The target is an HPr family phosphocarrier protein from Eubacteriales.

Target sequence: MVTRRIRLETINDVKSFNTKAIHCPYELDLVSGRYKIDGKSIMGIFSLDLSQPIELHLYCEENDPVVKEFDEFAV

Starting antibody Fv, numbered sequentially along each chain: VH: EVKLLESGGGLVKPGGSLKLSCTASGITLENSVMSWVRQIPEKRLEWVASIIVESRTYYPDSVAGRFTISRDNVRNILYLQMSSLRSEDTALYYCARIDYDDYWGQGTLVTVSS VL: DIVMTQAAFSNPVTLGTSASISCRSTKSIDDEDVPPFLYWYLQKPGQSPQLLIYQNDYRYSGVPNRFSSSGSGTDFTLRISRVEAEDVGVYYCAQISVPSGTFGGGTKLEIK

Predicted complex (target, then binder):
Amino acid sequence: MVTRRIRLETINDVKSFNTKAIHCPYELDLVSGRYKIDGKSIMGIFSLDLSQPIELHLYCEENDPVVKEFDEFAV
Amino acid sequence: EVKLLESGGGLVKPGGSLKLSCTASGITLENSVMSWVRQIPEKRLEWVASIIVESRTYYPDSVAGRFTISRDNVRNILYLQMSSLRSEDTALYYCARIDYDDYWGQGTLVTVSS
Amino acid sequence: DIVMTQAAFSNPVTLGTSASISCRSTKSIDDEDVPPFLYWYLQKPGQSPQLLIYQNDYRYSGVPNRFSSSGSGTDFTLRISRVEAEDVGVYYCAQISVPSGTFGGGTKLEIK
């Protein structure tokens, strides 16, 4: 499992993230405080407090090329 | 294989209560965004509840305050508690994950009639 | 709330030709710079709905590329090129967003 700290500041960031997440071959979760949701779910993402950085849990190996798809959101 | 199986439907009088269950296998309901969608015979589909996390649930005005979605993460079961039922709640009730997936059960029929 | 409106019937089509199914919302459901949260489903008799298009732009896994969706704002169209007999059924549009989701009334596709 790979973890990254990310920030989704705008509606465009959320939609761009969600598009990449849906096409990702691995499961992935977003964690904000005690809440953990399916990061492929647009309803789930918009339910989080996005005013602060959140944690991406990507269920793949650290060296998987897919990890770089999410670098644009990293903080 | 993902399977969703609804149960708990039946005939109930107006003003009554009913609890629907959806047993899931092949997916884990914890952290999943899950929904109940109903279909009035020969007519439209209507979204009636979604759960993101236990404290984050959503309902349309037509059922708000009367329906409660919940889940048991240990048993992997989704619930819909319905109260103050009306004749217009008569429908086939589906358990679904529909945000970006296409997982539907076969539905359980609820009939609200005098 | 948002209302999604569809005609109850499409114009009958000849097999192998194209069909279009329209969906209109009472409020804009898109952002100018991002795909709308518009979904298309097909329901055949006795079956659960099956997803065709999600977020207006993406075909669900296994859906042929002869299905596509276009539009923005309040007006959306599902296009089906080279209609086949298996395409007969009722087509629903939906908007799915937080906090609400709404389905259209469905459009029955008919073959001549």

All structures and binding effects described here are computed, not measured.

## Step 1: heavy 52

Heavy isoleucine 52 to threonine gives a better predicted binder. In CDR-H2, Ile52 lies against target Ile37, Met43, Gly44 and Ser47, whereas the smaller, polar threonine touches only Ser47. Heavy Val53 now reaches target Ile37, and heavy Glu54 reaches target Tyr35. Although some packing on target Ile22 and Ser41 disappears, less bulk may let this loop settle better. Thr52 is carried forward.

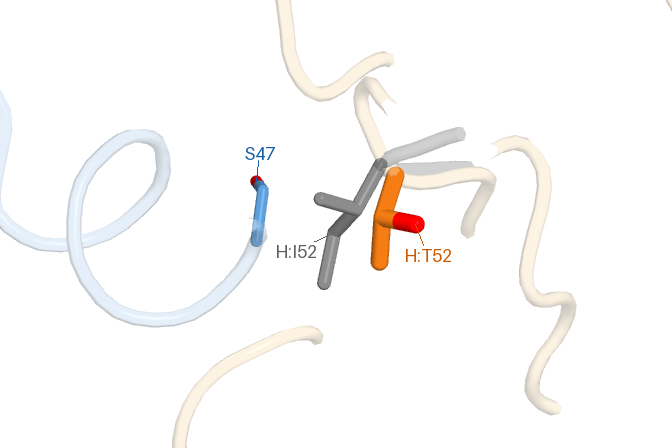
Heavy isoleucine 52 to threonine beside target Ser47, with the old side chain gray, the new one orange and the target's residue blue. Each close-up shows one of several predicted models, with close polar atoms joined by dashes; the text counts only contacts that most of the models share.

## Step 2: light 32

Once light glutamate 32 to leucine is introduced, the predicted interaction stays much the same. Neither side chain holds a steady target contact from this CDR-L1 position. Light Pro35 gains packing on target Ile11, and light Tyr58 a hydrogen bond to target Thr19, without evident benefit. Glu32 stays.

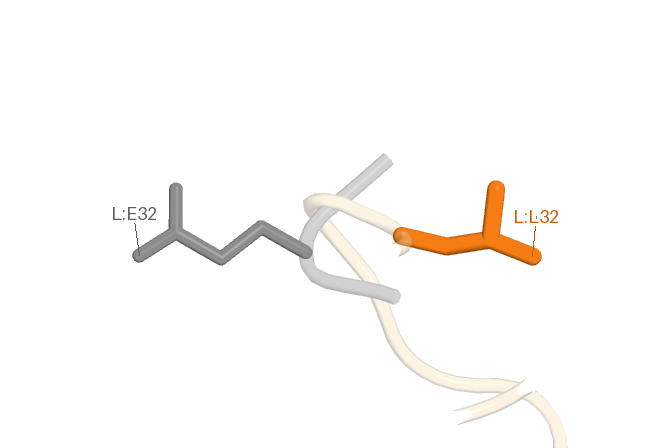
Light glutamate 32 to leucine, with no target residue close enough to draw.

## Step 3: heavy 54 and 98

Heavy glutamate 54 to arginine with heavy isoleucine 98 to lysine, compared with the best design so far, is computed to be negative for binding. Arg54 keeps glutamate's contact with target Tyr35 and extends to Leu48 and Asp49. In CDR-H3, residue 98 only grazes target Met43 in either form. Placing a charge near that hydrophobic side chain may be costly, but the replacements are not separated. Neither is kept.

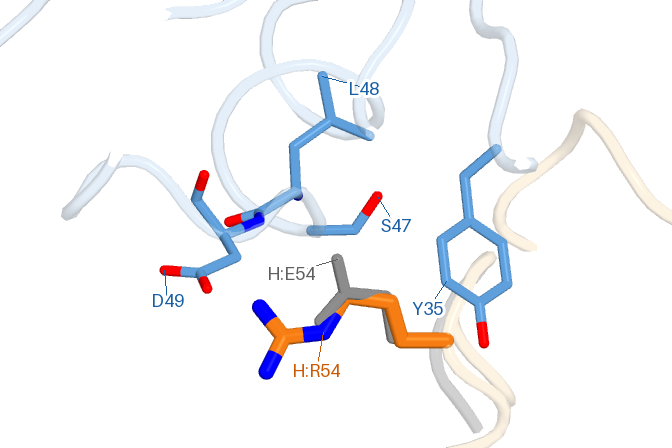
Heavy glutamate 54 to arginine near target Tyr35, Ser47, Leu48 and Asp49.

## Step 4: heavy 54 and light 36

Heavy glutamate 54 to leucine with light proline 36 to alanine pushes predicted binding sharply upward. Leu54 adds target Ser47 and Leu48 to the Tyr35 contact, plausibly suiting this partly nonpolar patch better than a charge does. Ala36 brushes target Lys15, while the backbones of light Asp31 and Val34 gain hydrogen bonds to that lysine and light Pro35 meets target Ile11. Removing a proline may free CDR-L1 to fit. Either replacement could be responsible, and both are carried forward.

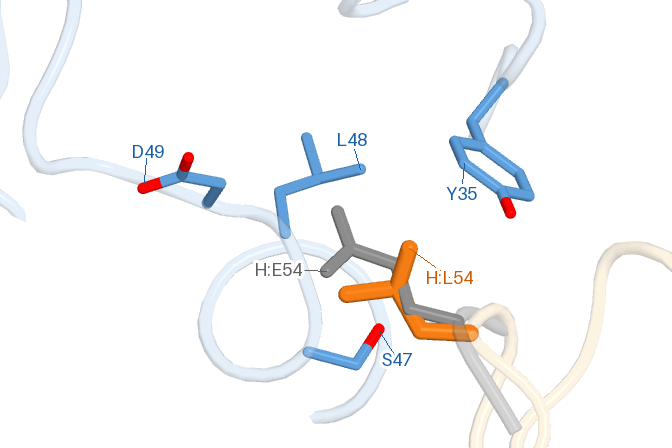
Heavy glutamate 54 to leucine near target Tyr35, Ser47, Leu48 and Asp49.

## Step 5: heavy 56 and light 32

Against the best design so far, heavy arginine 56 to asparagine with light glutamate 32 to leucine likely loses on binding. Heavy 56 has no lasting contact either way. Light Glu32, however, now rests on target Asn12, and leucine does not. The backbone bonds from light Asp31 and Val34 to target Lys15 also vanish, suggesting that a replacement tolerated in step 2 disturbs the loop's new fit. The pair is discarded.

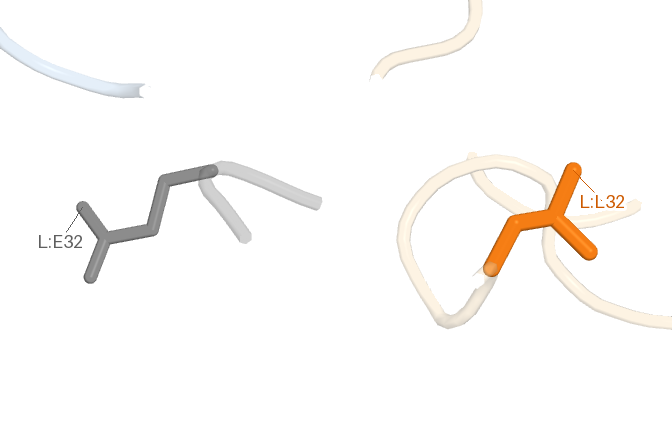
Light glutamate 32 to leucine, with no target residue within drawing range.

## Step 6: heavy 30 and 98

Heavy glutamate 30 to isoleucine with heavy isoleucine 98 to leucine gives a worse predicted binder. Before and after, residue 30 in CDR-H1 only skims target Arg34, and residue 98 skims target Met43. Heavy Asp99 loses its hydrogen bond to the backbone of target Ile42. That loss, or removing a negative charge near the arginine, could explain the decline. Neither replacement is kept.

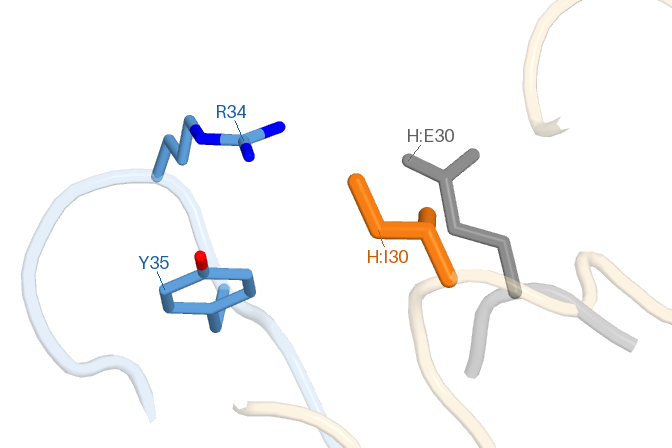
Heavy glutamate 30 to isoleucine near target Arg34 and Tyr35.

## Step 7: light 33

Once light aspartate 33 to proline is introduced, the modelled interaction weakens. Either residue makes only glancing contact with target Ile11, but the backbones of light Asp31 and Val34 let go of target Lys15. Proline restricts backbone geometry and may, in this design, bend CDR-L1 away from the lysine. Asp33 stays.

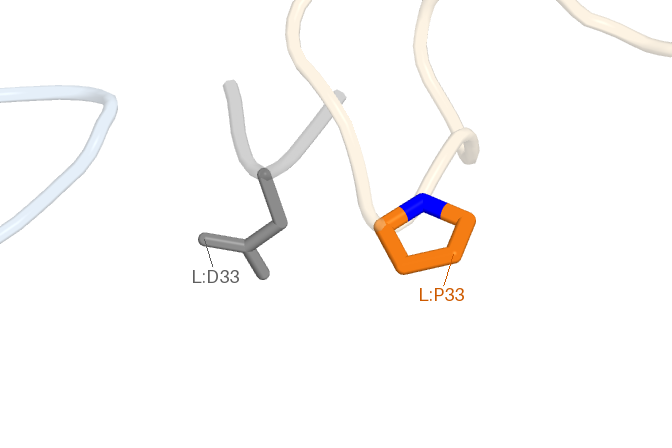
Light aspartate 33 to proline, with no target residue near enough to show.

## Step 8: light 37

For light phenylalanine 37 to isoleucine, the computed effect on binding is negative. The CDR-L1 phenylalanine spans target Lys15, Ile42 and Phe46. Isoleucine reaches only Ile42, and light Asp31 loses its backbone bond to Lys15. Hydrophobicity alone seems insufficient where a broad ring can bridge neighboring helices. Phe37 stays.

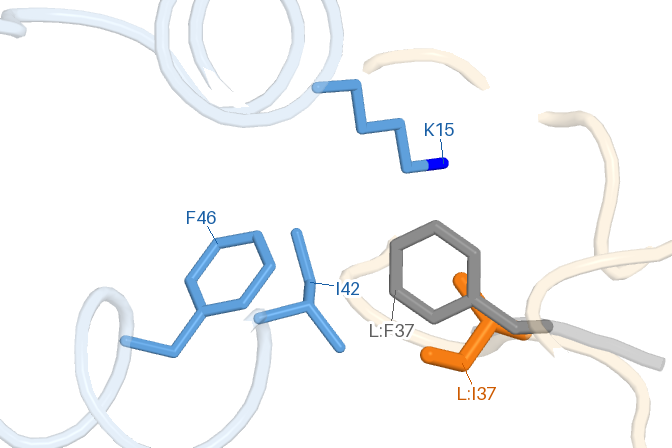
Light phenylalanine 37 to isoleucine beside target Lys15, Ile42 and Phe46.

## Step 9: heavy 101 and light 99

Heavy aspartate 101 to lysine with light proline 99 to threonine moves predicted binding upward. Heavy 101, in CDR-H3, has no steady target contact in either form, and light 99, in CDR-L3, gives up a faint touch on target Met43. The contacts do not explain the gain. Both replacements are carried forward.

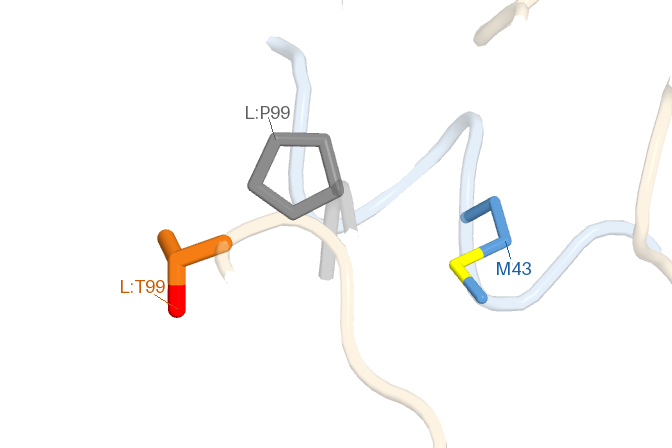
Light proline 99 to threonine near target Met43.

## Step 10: heavy 53, 54 and 99, and light 96

Heavy valine 53 to asparagine, leucine 54 to tyrosine and aspartate 99 to phenylalanine, together with light isoleucine 96 to leucine, likely lose heavily to the best design so far. Beforehand, heavy Val53 and Leu54 cover the patch around target Tyr35, heavy Asp99 hydrogen-bonds to target Ser41, and both Asp99 and light Ile96 touch target Met43. The variant cannot be placed reliably on the target, so its contacts are unknown and no single replacement can be blamed. All are discarded.

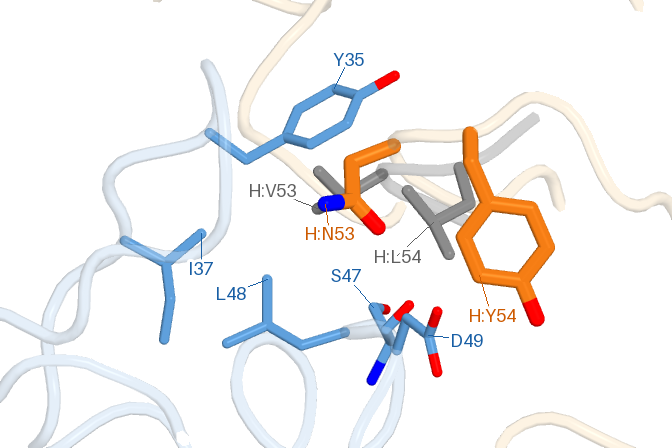
Heavy leucine 54 to tyrosine and valine 53 to asparagine, overlaid on the earlier pose with target Tyr35, Ile37, Ser47, Leu48 and Asp49.

## Step 11: heavy 100 and light 58

Heavy tyrosine 100 to isoleucine with light tyrosine 58 to tryptophan gives little change in predicted binding. Ile100 retains target Lys40 but gives up Ser41 and the hydrogen bond to Asp38. In CDR-L2, Trp58 keeps target Ile22 but loses His23, and light Gln55 releases target Asn18 and Ile42. Compensation may come from a new salt bridge between heavy Lys101 and target Asp38, and from backbone bonds joining light Ile29 and Ala36 to target Lys15. Both tyrosines stay.

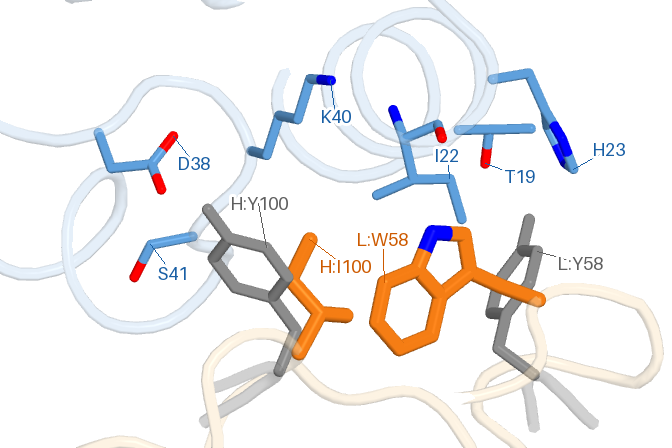
Heavy tyrosine 100 to isoleucine and light tyrosine 58 to tryptophan, with target Thr19, Ile22, His23, Asp38, Lys40 and Ser41.

## Step 12: heavy 100 and light 32

Once heavy tyrosine 100 to proline and light glutamate 32 to leucine are introduced, the predicted interaction weakens greatly. Pro100 still lies against target Asp38, Lys40 and Ser41 but has no hydroxyl to bond with Asp38. Light 32 loses target Asn12, and light Val98 loses target Met43, although CDR-H1 gains contacts with target Tyr35 and Lys36. Since step 11 tolerates losing the tyrosine's bond, backbone strain or the absence of a substitute bond may matter here, alongside Leu32. Neither replacement is kept.

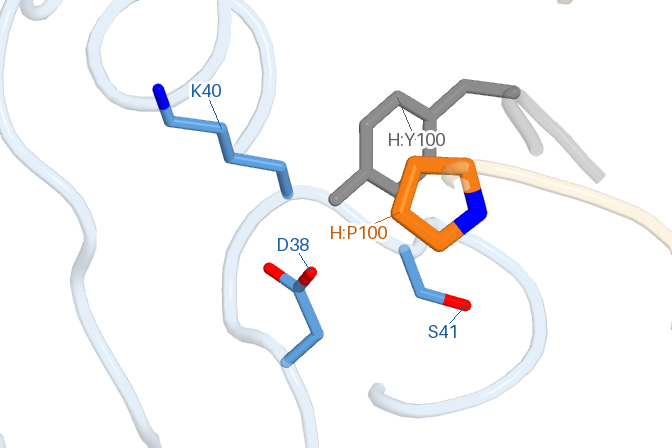
Heavy tyrosine 100 to proline beside target Asp38, Lys40 and Ser41.

## Step 13: heavy 54 and light 54

For heavy leucine 54 to isoleucine with light tyrosine 54 to aspartate, computed binding is roughly flat. Heavy Ile54 keeps target Tyr35 but not Leu48 or Asp49, and the light framework position loses its slight touch on target Ile22. Heavy Val53 sheds packing, and heavy Tyr100 loses its bond to target Asp38. New CDR-H3 contacts with target Met43 and Ile22 may offset this. The pair is not adopted.

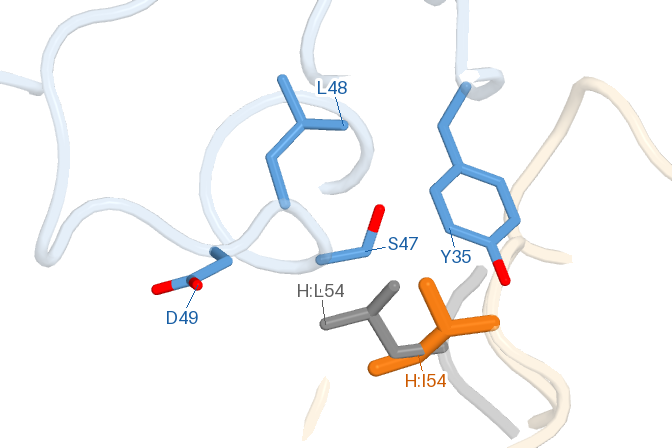
Heavy leucine 54 to isoleucine near target Tyr35, Ser47, Leu48 and Asp49.

## Step 14: heavy 54 and light 54

Heavy leucine 54 to tyrosine with light tyrosine 54 to glycine pushes predicted binding sharply downward. Heavy Tyr54 preserves the contacts with target Tyr35, Leu48 and Asp49. Light Gly54 loses only a marginal touch on target Ile22, which heavy Tyr100 now meets. These contacts do not account for the drop, though the ring may be too bulky or glycine may loosen the framework. Both are discarded.

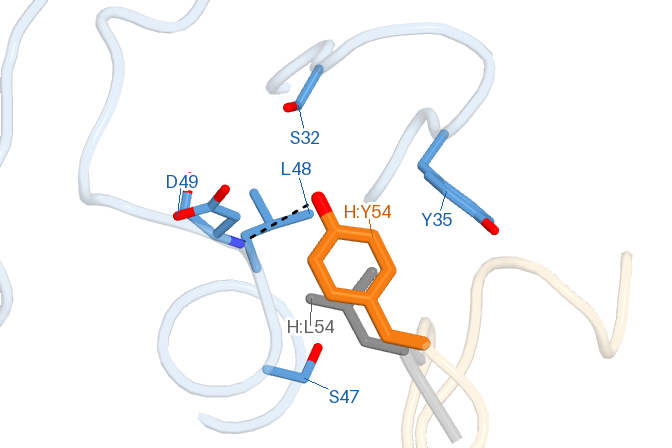
Heavy leucine 54 to tyrosine near target Ser32, Tyr35, Ser47, Leu48 and Asp49.

## Step 15: light 33

Against the best design so far, light aspartate 33 to proline likely ties on binding. Both residues again just brush target Ile11, but unlike in step 7, no bonds to target Lys15 are lost. The cost of this proline appears to depend on the surrounding design. Asp33 stays.

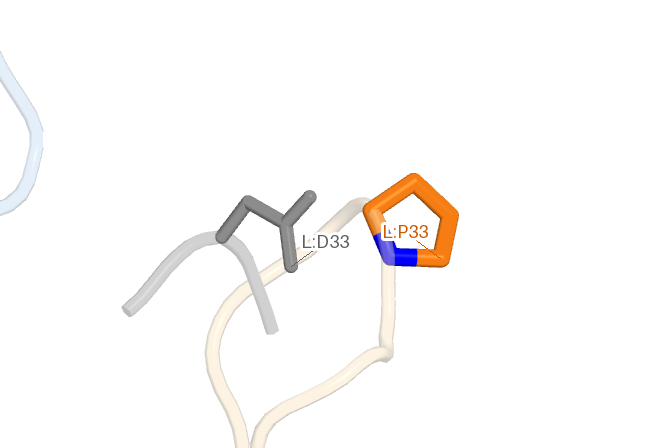
Light aspartate 33 to proline, with no target residue close enough to appear.

## Step 16: heavy 32 and 98, and light 60 and 101

Heavy serine 32 to asparagine and isoleucine 98 to leucine, with light tyrosine 60 to alanine and glycine 101 to asparagine, give a better predicted binder. Heavy 32 and light 60 have no steady target contact before or after. Heavy Leu98 grazes target Met43 as isoleucine does, and light Asn101 begins to do so. Heavy Glu30 and Asn31 gain packing on target Tyr35 and Lys36, respectively, suggesting an indirect benefit through CDR-H1. No replacement can be credited alone, and all are carried forward.

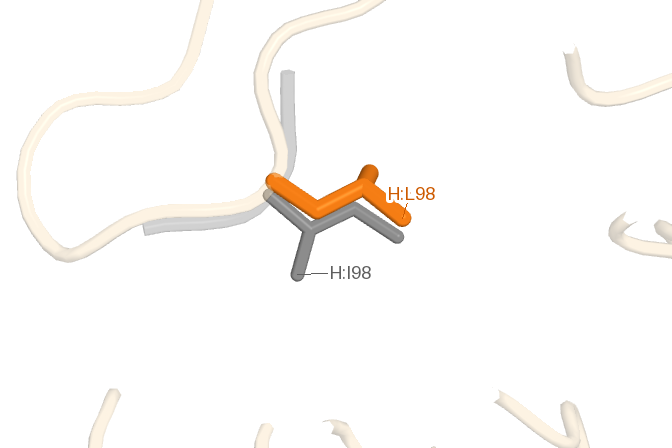
Heavy isoleucine 98 to leucine, with no target residue near enough to draw.

## Step 17: heavy 54

Once heavy leucine 54 to valine is introduced, the predicted interaction persists almost unaltered. Valine keeps target Tyr35 but falls short of Leu48 and Asp49. Heavy Val53 loses target Ser47, and the new CDR-H1 packing disappears, so these contacts seem individually dispensable. Leu54 stays.

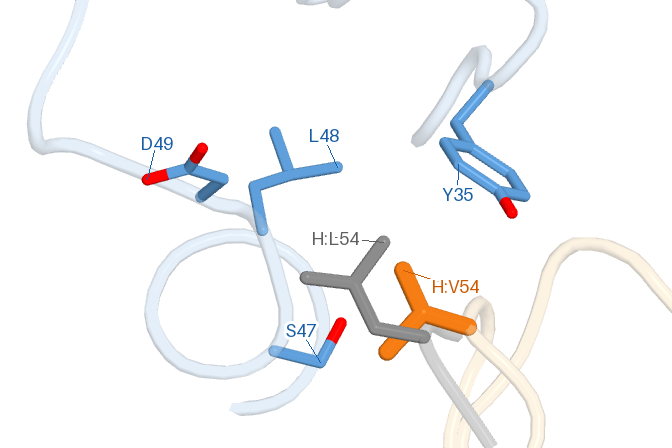
Heavy leucine 54 to valine near target Tyr35, Ser47, Leu48 and Asp49.

## Step 18: light 39 and 101

For light tyrosine 39 to aspartate with light asparagine 101 to proline, computed binding is about level. The replacements remove faint contacts with target Ile42 and Met43, respectively, while light Phe37 gains packing on Met43. This small exchange seems to matter little, and neither is kept.

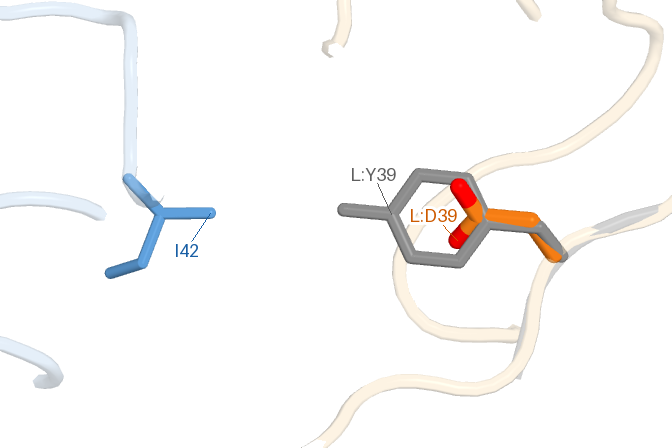
Light tyrosine 39 to aspartate near target Ile42.

## What the target favors

The best design overall comes from step 16 and is predicted to bind far better than the start. It carries heavy Asn32, Thr52, Leu54, Leu98 and Lys101, and light Ala36, Ala60, Thr99 and Asn101.

Final sequence: VH: EVKLLESGGGLVKPGGSLKLSCTASGITLENNVMSWVRQIPEKRLEWVASITVLSRTYYPDSVAGRFTISRDNVRNILYLQMSSLRSEDTALYYCARLDYKDYWGQGTLVTVSS VL: DIVMTQAAFSNPVTLGTSASISCRSTKSIDDEDVPAFLYWYLQKPGQSPQLLIYQNDYRASGVPNRFSSSGSGTDFTLRISRVEAEDVGVYYCAQISVTSNTFGGGTKLEIK

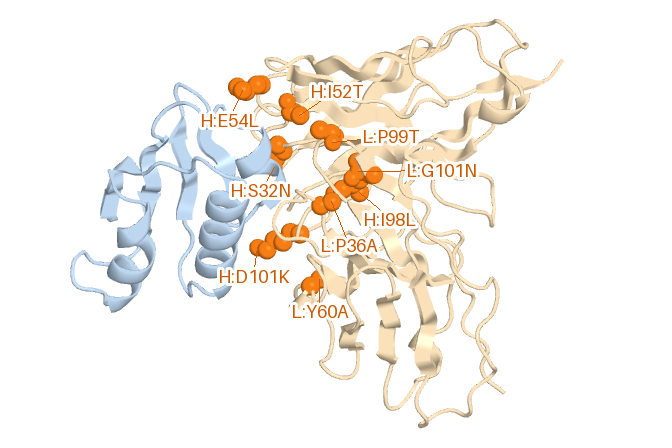
The final complex, with the target pale blue, the binder pale orange and the side chains that differ from the start as orange spheres.

The predictions favor a CDR-L1 whose backbone hydrogen-bonds to target Lys15, with Glu32 retained and an aromatic ring at light 37 against target Lys15 and Ile42. In CDR-H2, they favor small threonine at heavy 52 beside target Ser47, followed by aliphatic residues at 53 and 54 against target Tyr35. Leucine and valine serve about equally at heavy 54.

In the modelled interface, heavy Val33 and light Ile96 and Val98 provide nonpolar cover for target Met43, while light Tyr54 and Tyr58 cover target Ile22. Polar partners complete the fit: heavy Glu30 for target Arg34, heavy Asp99 for Ser41, heavy Tyr100 for Asp38 and light Gln55 for Asn18.

The predictions argue against isoleucine at light 37 and against changes that pull CDR-L1 off target Lys15. Arginine or tyrosine at heavy 54, lysine at heavy 98, proline at heavy 100 and glycine at light 54 also warrant caution, although each appears only alongside other replacements.